Kiwellin offers a binder an awkward surface: a largely polar site where aspartates and lysines lie near a glycine-rich loop, with only modest hydrophobic patches among them. A partner has to suit these mixed charges while replacing the water around exposed backbone.

The target sequence was: MISLPLPSHAISSCTGPCRDLNDCEGQLICINGKCDDDPDIGIRICPSPSPSHDCKQHGTLYCDGRRYPTYKCSPPVTSSTPAKLTNNDFSEGGDGGGPSSCDGKYHSNSERIVALSTGWFDNRSRCGRMIKITARNGRSVRAKVVDECDSMRGCDKEHAYQPPCKNNIVDGSDAVWNALGLDKDLGIVDVTWSLA

The starting design, a helical minibinder of 92 residues, was: QVSPAEHLDYLLSKVARNVVRFFEGIGHELPKALRQLRAFGRRHPALRAEIDALVDEIERAAARGDPRDVPDLLERLREARPRWLATLRAQQ

Here is the predicted structure of the unmutated complex.
């Protein structure tokens, strides 16, 4: 018999259910049955009580008979940031269009590299940074940020006629997909990521 | 989980862009985009026949290489989206 509560007791994140602080991840404590910030530590981990995200649509692009939202920002980066993993060809002539924004070069798809949505790219502050991507199958890969998935512009030659990128995209090379054991024929999957 | 509706929307947009890029001679990703859309059809049998027929027509247009086909292909992709989404919703 396991001496702790059953191993499947969910480790809850912000607002998740709890009976005591042991049900809550990290430094969260249990307040009124829900995991929340510990006021004695003075670190805010949980988002504000507002259900709406601060990241608002910036504008709209109209192309190919469709309207696409644009974004200057992305959802908050956390230790486990939800994202959609897509597949990009970083080589010359690939679906990414021009050379990578961080270094002005095309890259081999055998490199473990990504482009990030504009808000996560953060004006090149993440160029060269390593991120850890985790798929739902439990596999992880570390990849270098080399490019922006432009959430503000698109549907032009410079962007290979791609619509503006959504604000929650990690756009990975073949090597990233292969290392995660993912079927590239899916084209888009849920992942999480963090700074590595 | 990427919902079937979000998945289909992504794939149709990717195919449409790669049709344009292919006929402008600036890209080579149309076969990959079409393969992904066929794979979606295999996972969603109610749509498989229509998906395969549209992909076959795009492949034939690509083999002909006549950019005058592009507006009709894009219109067919645009028209398919709401119809196929309605089919997916009926499957839930």
């Amino acid at each position: 018999m396991i001496s702790l509560p059953l191993p499947s007791h969910a480790i809850s994140s912000c607002t998740g259910p709890c009976r005591d602080l042991n049900d809550c991840e990290g430094q969260l404590i249990c307040i009124n049955g829900k995991c929340d910030d510990d006021p004695d530590i003075g670190i805010r981990i949980c988002p504000s009580p507002s259900p709406s995200h601060d990241c608002k649509q910036h504008g709209t692009l109209y192309c190919d008979g469709r309207r696409y939202p644009t974004y200057k920002c992305s959802p908050p980066v956390t230790s486990s940031t939800p994202a959609k993993l897509t597949n990009n060809d970083f080589s010359e002539g690939g679906d990414g269009g021009g050379p990578s924004s961080c270094d002005g070069k095309y890259h081999s798809n055998s490199e473990r590299i990504v482009a990030l949505s504009t808000g996560w790219f953060d004006n090149r502050s993440r160029c060269g940074r390593m991120i850890k991507i985790t798929a739902r199958n439990g596999r992880s890969v570390r990849a270098k940020v080399v490019d922006e998935c432009d959430s503000m512009r698109g549907c032009d030659k410079e962007h290979a006629y791609q619509p503006p990128c959504k604000n929650n995209i990690v756009d990975g090379s073949d090597a990233v997909w292969n290392a995660l054991g993912l079927d590239k024929d899916l084209g888009i999957v849920d992942v999480t990521w963090s700074l590595a | 989980q990427v919902s079937p509706a979000e998945h289909l929307d992504y794939l149709l947009s990717k195919v449409a862009r790669n049709v344009v890029r292919f006929f402008e001679g600036i890209g080579h990703e149309l076969p990959k985009a079409l393969r992904q859309l066929r794979a979606f059809g295999r996972r969603h049998p109610a749509l498989r026949a229509e998906i395969d027929a549209l992909v076959d027509e795009i492949e034939r247009a690509a083999a002909r290489g006549d950019p005058r086909d592009v507006p009709d292909l894009l219109e067919r992709l645009r028209e398919a989206r709401p119809r196929w989404l309605a089919t997916l919703r009926a499957q839930q």

All structures and outcomes described here were computed, and none was measured.

## Round 1: Positions 5 and 26

Ala5 to Ile, with Ile26 to Val, appeared to improve predicted binding. In the binder's first helix, Ala5 had made no lasting contact, whereas isoleucine reached target Asp40. In the following loop, the shorter valine gave up packing against target Tyr161 and only grazed Gly93. Neither mutation could be credited alone, and both were carried forward.

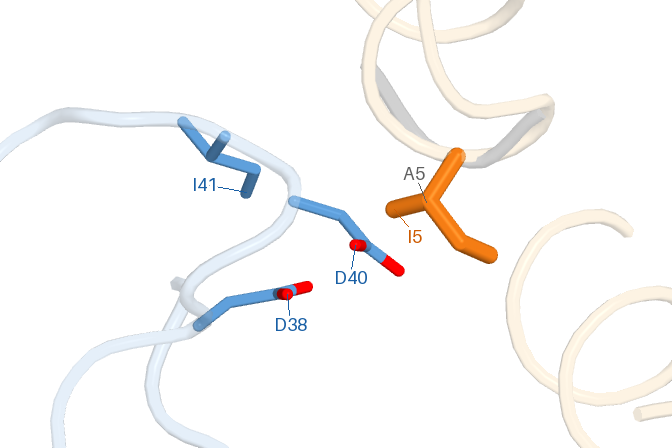
Binder Ala5 to Ile near target Asp38, Asp40 and Ile41, with the old side chain gray, the new one orange and target residues blue. Here and below, any dashes link polar atoms that lie close in one sampled model; some don't hold up in repeat predictions, and the text doesn't count them.

## Round 2: Positions 10 and 29

Tyr10 to Arg, with Glu29 to Lys, was predicted to leave the binder far less able to bind. Tyr10 had lain against target Thr86, Gly187 and Ile188, hydrogen bonding to the Gly187 backbone. Binder Glu29 sat in a loop beside target Asp89 and Asp95, where lysine might seem welcome. The variant could not be placed reliably, so the cause remained uncertain, and it was discarded.

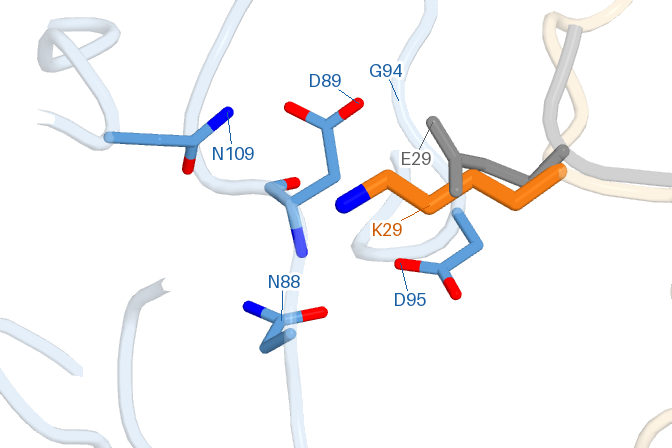
Binder Glu29 to Lys, overlaid on the earlier pose near target Asp89, Gly94 and Asp95.

## Round 3: Position 32

With Lys32 to Arg, the modelled interaction was favoured. This second-helix position kept its hydrogen bond to target Asn87 and added a salt bridge to Asp174, probably because the broad guanidinium group can serve neighbouring partners at once. Binder Ser13 also settled against target Pro163. This became the running best.

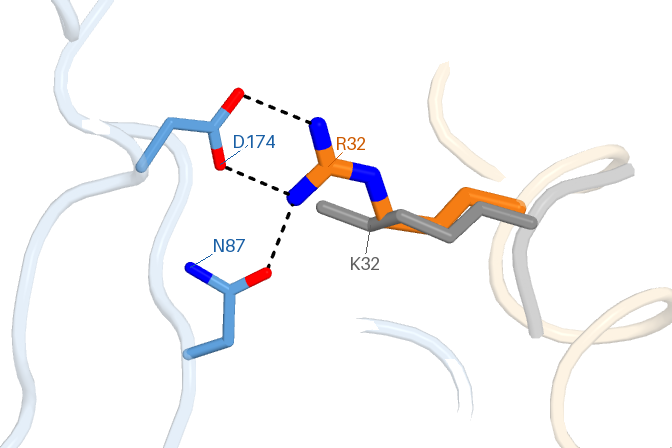
Binder Lys32 to Arg beside target Asn87 and Asp174.

## Round 4: Positions 6 and 21

Glu6 to Gln, with Arg21 to Lys, appeared to impair predicted binding severely. On the first helix, neutral glutamine lost the glutamate's salt bridges to target Lys84 and Lys166. Binder Lys21 still touched target Ala160 but traded a hydrogen bond with the Gly94 backbone for a salt bridge to Asp95. That new pairing apparently could not cover the losses, and the running best stood.

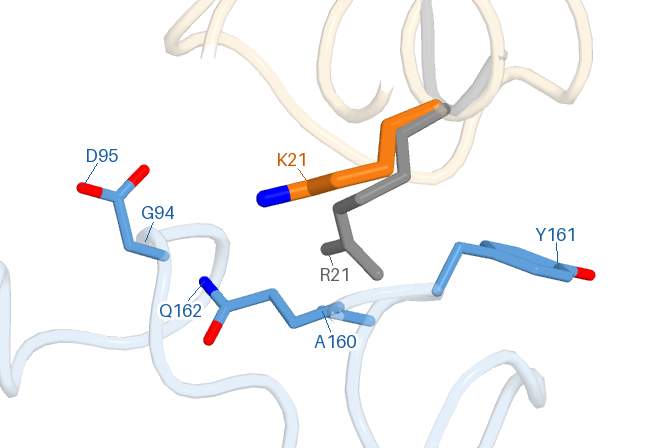
Binder Arg21 to Lys near target Gly94, Asp95 and Ala160.

## Round 5: Positions 7 and 29

His7 to Trp, with Glu29 to Lys, was expected to leave the binder much less able to bind. His7 had hydrogen bonded to the backbone of target Leu186 while resting on Leu186 and Ile188. Tryptophan may have been too bulky there, but no dependable pose emerged, and the lysine shared with round 2 was also suspect. Neither was kept.

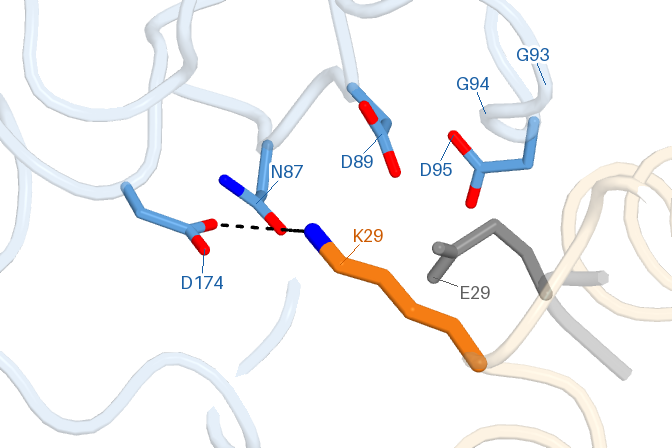
Binder Glu29 to Lys near target Asp89, Gly94 and Asp95.

## Round 6: Position 27

Under Gly27 to Lys, the computed interaction was disfavoured. The loop glycine had only brushed target Gly93, and lysine found no partner. Next door, binder His28 lost its backbone hydrogen bond to Gly93, and binder Glu29 left target Gly94. Glycine, which was retained, probably allowed a loop shape that positioned these neighbours.

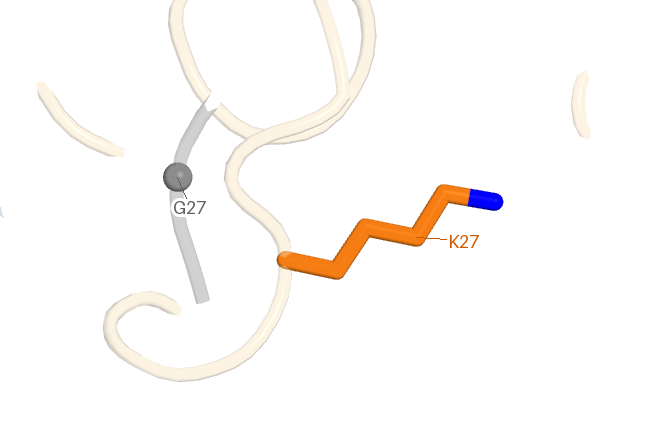
Binder Gly27 to Lys, with no target residue near enough to draw.

## Round 7: Position 35

Arg35 to Glu appeared to weaken predicted binding. From the second helix, arginine had formed a salt bridge with target Asp185; glutamate put a like charge there, presumably turning attraction into repulsion. New packing elsewhere, including binder Ser3 against target Asp40, did not compensate, so arginine stayed.

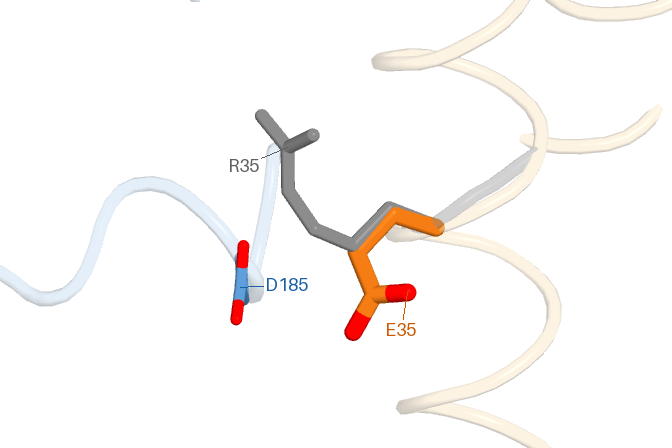
Binder Arg35 to Glu beside target Asp185.

## Round 8: Positions 32 and 81

Arg32 to Gly, with Arg81 to Tyr, was predicted to leave the binder less able to bind. Glycine gave up the links to target Asn87 and Asp174 and may have loosened its helix. On the fourth helix, tyrosine removed a positive charge near target Arg66 but also lost the packing against it. The pair was dropped.

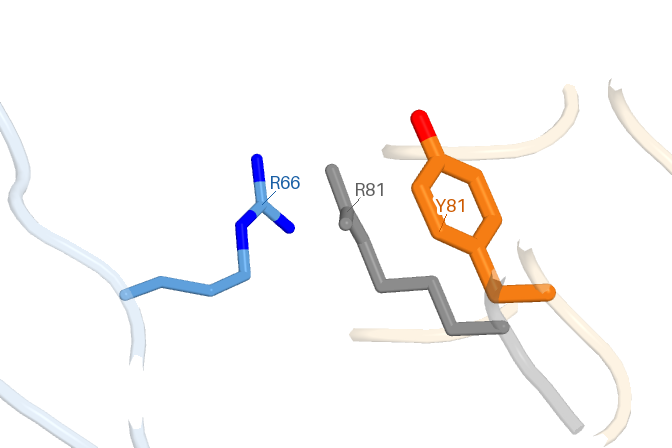
Binder Arg81 to Tyr near target Arg66.

## Round 9: Positions 7 and 24

With His7 to Gln and Glu24 to Pro, the modelled interaction was favoured. Glutamine preserved the hydrogen bond to the target's Leu186 backbone and the contact with Ile188, though it no longer packed against Leu186. Binder position 24 had no persistent contact just before or after the change. Proline may have stiffened the loop, but the contacts did not explain the gain. Both mutations entered the running best.

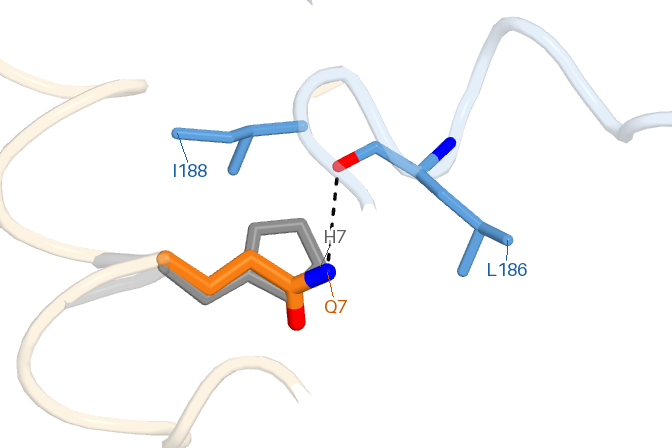
Binder His7 to Gln beside target Leu186 and Ile188.

## Round 10: Positions 6 and 32

Glu6 to Tyr, with Arg32 to Asn, appeared to damage predicted binding badly. The mutations removed the charges that had paired with target Lys84 and Lys166 and with target Asp174, respectively. No trustworthy complex was obtained, the blame could not be divided, and neither was adopted.

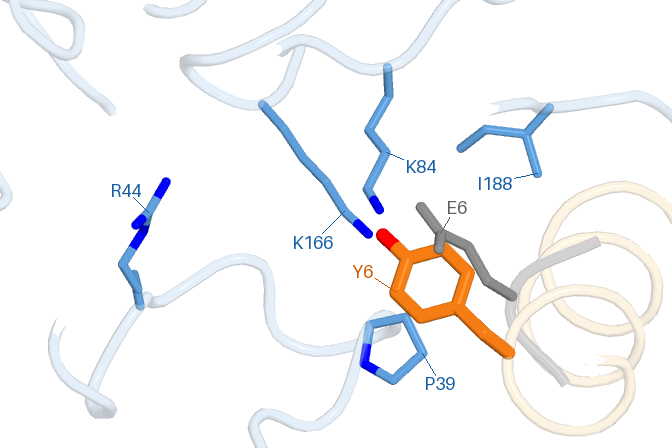
Binder Glu6 to Tyr near target Lys84, Lys166 and Ile188.

## Round 11: Position 7

Gln7 to Glu was expected to leave the binder far less able to bind. The nearly identical shape still rested on target Ile188, but the hydrogen bond to the Leu186 backbone vanished. An amide can donate a hydrogen bond to a backbone carbonyl and a carboxylate cannot, so glutamate likely paid for shedding water and got little back. Glutamine was retained.

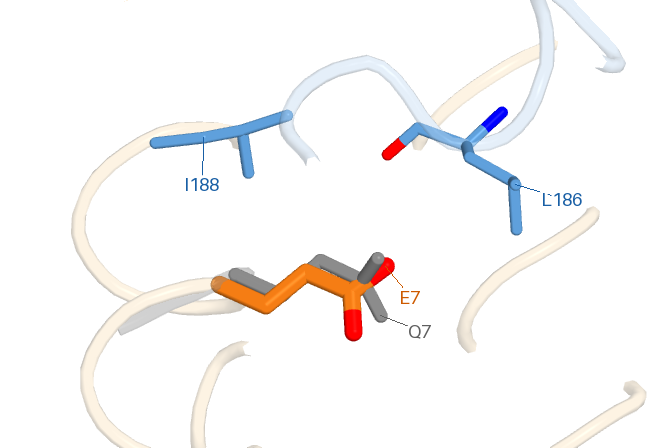
Binder Gln7 to Glu beside target Leu186 and Ile188.

## Round 12: Position 28

Under His28 to Lys, the computed interaction was essentially unaffected. Hydrogen bonds from histidine to target Asp89 and the Gly93 backbone gave way to bonds with Ser91 and the Glu92 backbone. The main-chain bond and packing with Gly93 survived, suggesting that loop placement mattered more than the particular side-chain partners. The running best kept histidine.

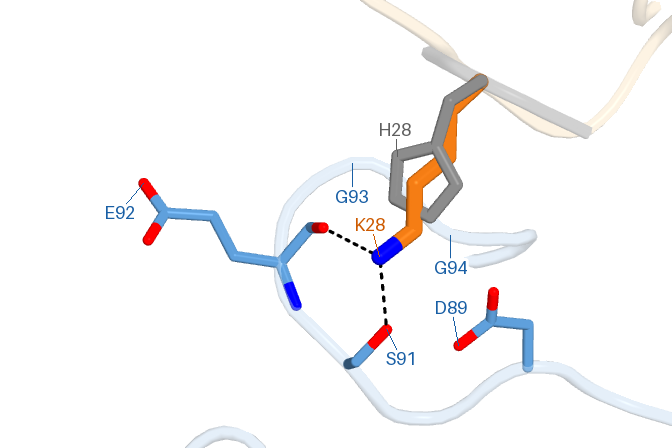
Binder His28 to Lys near target Asp89, Ser91, Glu92 and Gly93.

## Round 13: Position 6

Glu6 to Thr appeared to impair predicted binding sharply and was rejected. Short, neutral threonine lost the salt bridges to target Lys84 and Lys166 and merely skimmed Ile188. As a lone mutation, it suggested that losing this glutamate had also contributed in rounds 4 and 10.

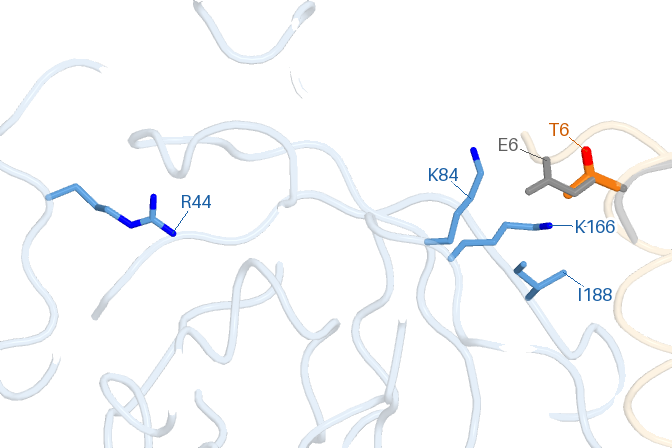
Binder Glu6 to Thr near target Lys84, Lys166 and Ile188.

## Round 14: Positions 5 and 6

Ile5 to Trp, with Glu6 to Asp, was predicted to leave the binder less able to bind. Ile5 by now had no stable contact, and tryptophan gained none. Aspartate kept the charge yet no longer engaged target Lys84 or Lys166, probably for want of a methylene's reach, although tryptophan could have shared the blame. Both were set aside.

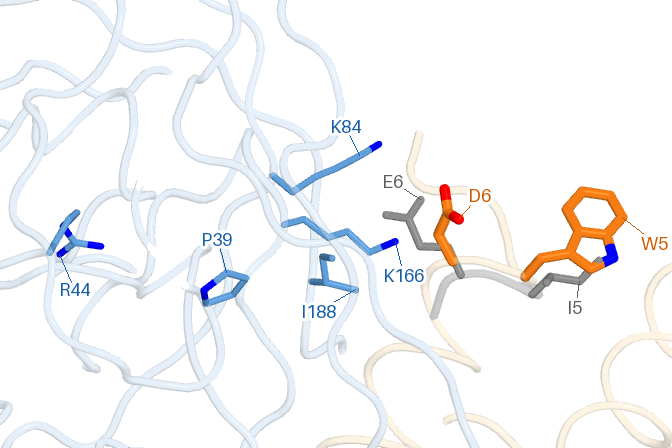
Binder Glu6 to Asp and Ile5 to Trp near target Pro39, Lys84 and Lys166.

## Round 15: Positions 10 and 28

With Tyr10 to Ile and His28 to Gln, the modelled interaction was strongly disfavoured. Isoleucine still met target Thr86 and Ile188 but missed Gly187, which a flat ring may cover better. Glutamine lost the hydrogen bonds to target Asp89 and Gly93, and binder Val20 and Arg21 came away from target Tyr161 and Ala160. Either mutation could have been responsible, and neither went forward.

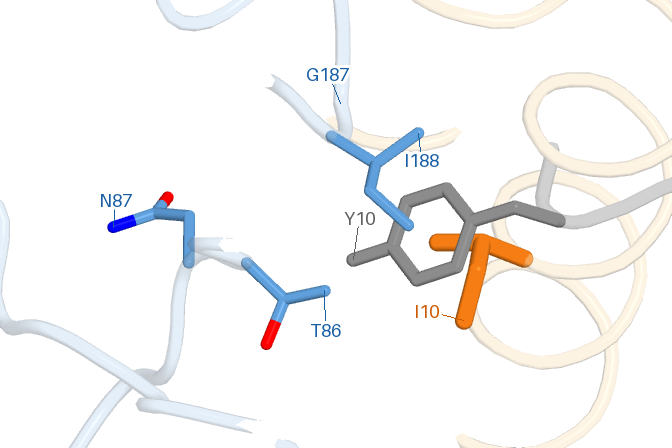
Binder Tyr10 to Ile near target Thr86, Gly187 and Ile188.

## Round 16: Position 14

Lys14 to Ile appeared to reduce predicted binding greatly. This first-helix lysine had only glancing contact with target Asn87 and Asp95, and isoleucine made no lasting contact, yet binder His28 lost its hold on target Gly93. The positive charge may have helped beside the target's acidic loop, but the direct contacts did not explain so large an effect. Lysine stayed.

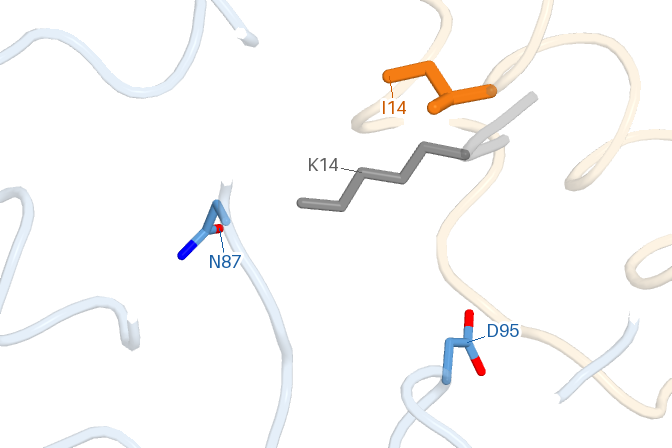
Binder Lys14 to Ile near target Asn87 and Asp95.

## Round 17: Positions 7 and 36

Gln7 to Phe, with Gln36 to Glu, was expected to leave the binder much less able to bind. The glutamines had hydrogen bonded to the target backbone at Leu186 and Lys184, respectively. Neither new side chain could donate such a bond, and glutamate would bring negative charge beside target Asp185. Without a reliable pose this remained inference, and the variant was discarded.

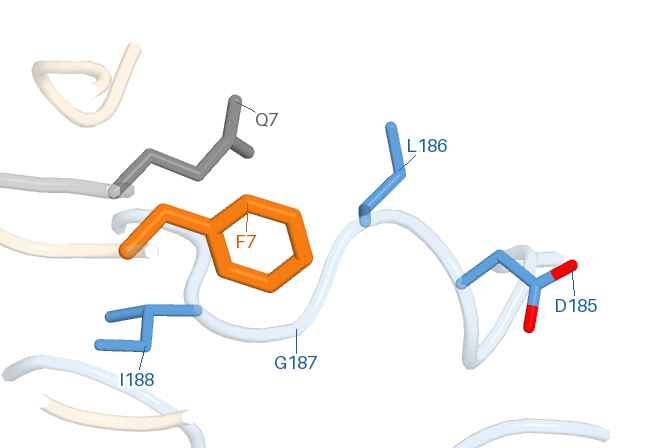
Binder Gln7 to Phe near target Asp185, Leu186, Gly187 and Ile188.

## The resulting design

The best design overall came from round 9 and was predicted to bind far better than the start. It carried Ala5 to Ile, His7 to Gln, Glu24 to Pro, Ile26 to Val and Lys32 to Arg, and its interface was modelled with confidence.

Its sequence was: QVSPIEQLDYLLSKVARNVVRFFPGVGHELPRALRQLRAFGRRHPALRAEIDALVDEIERAAARGDPRDVPDLLERLREARPRWLATLRAQQ

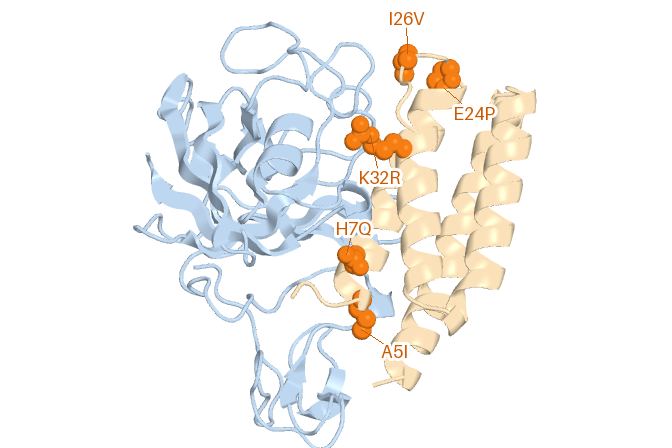
The final complex, with the target pale blue, the binder pale orange and side chains that differ from the start as orange spheres.

## What kiwellin asked of a binder

On the binder's first helix, the predictions favoured a long acidic side chain at position 6 for target Lys84 and Lys166, a modestly sized hydrogen-bond donor at 7 for the Leu186 backbone, and lysine at 14. Tyrosine at 10, covering target Thr86, Gly187 and Ile188, also seemed preferred, though it was never changed alone. On the second helix, they favoured arginines at 32 and 35, facing target Asp174 and Asp185. In the binder's loop, they favoured glycine at 27 and accepted histidine or lysine at 28 against target Gly93.

The predictions argued against shortening or neutralizing binder Glu6, placing acids against target Asp185 or the Leu186 backbone and, less certainly, putting large aromatics at binder position 7 or lysine at 29.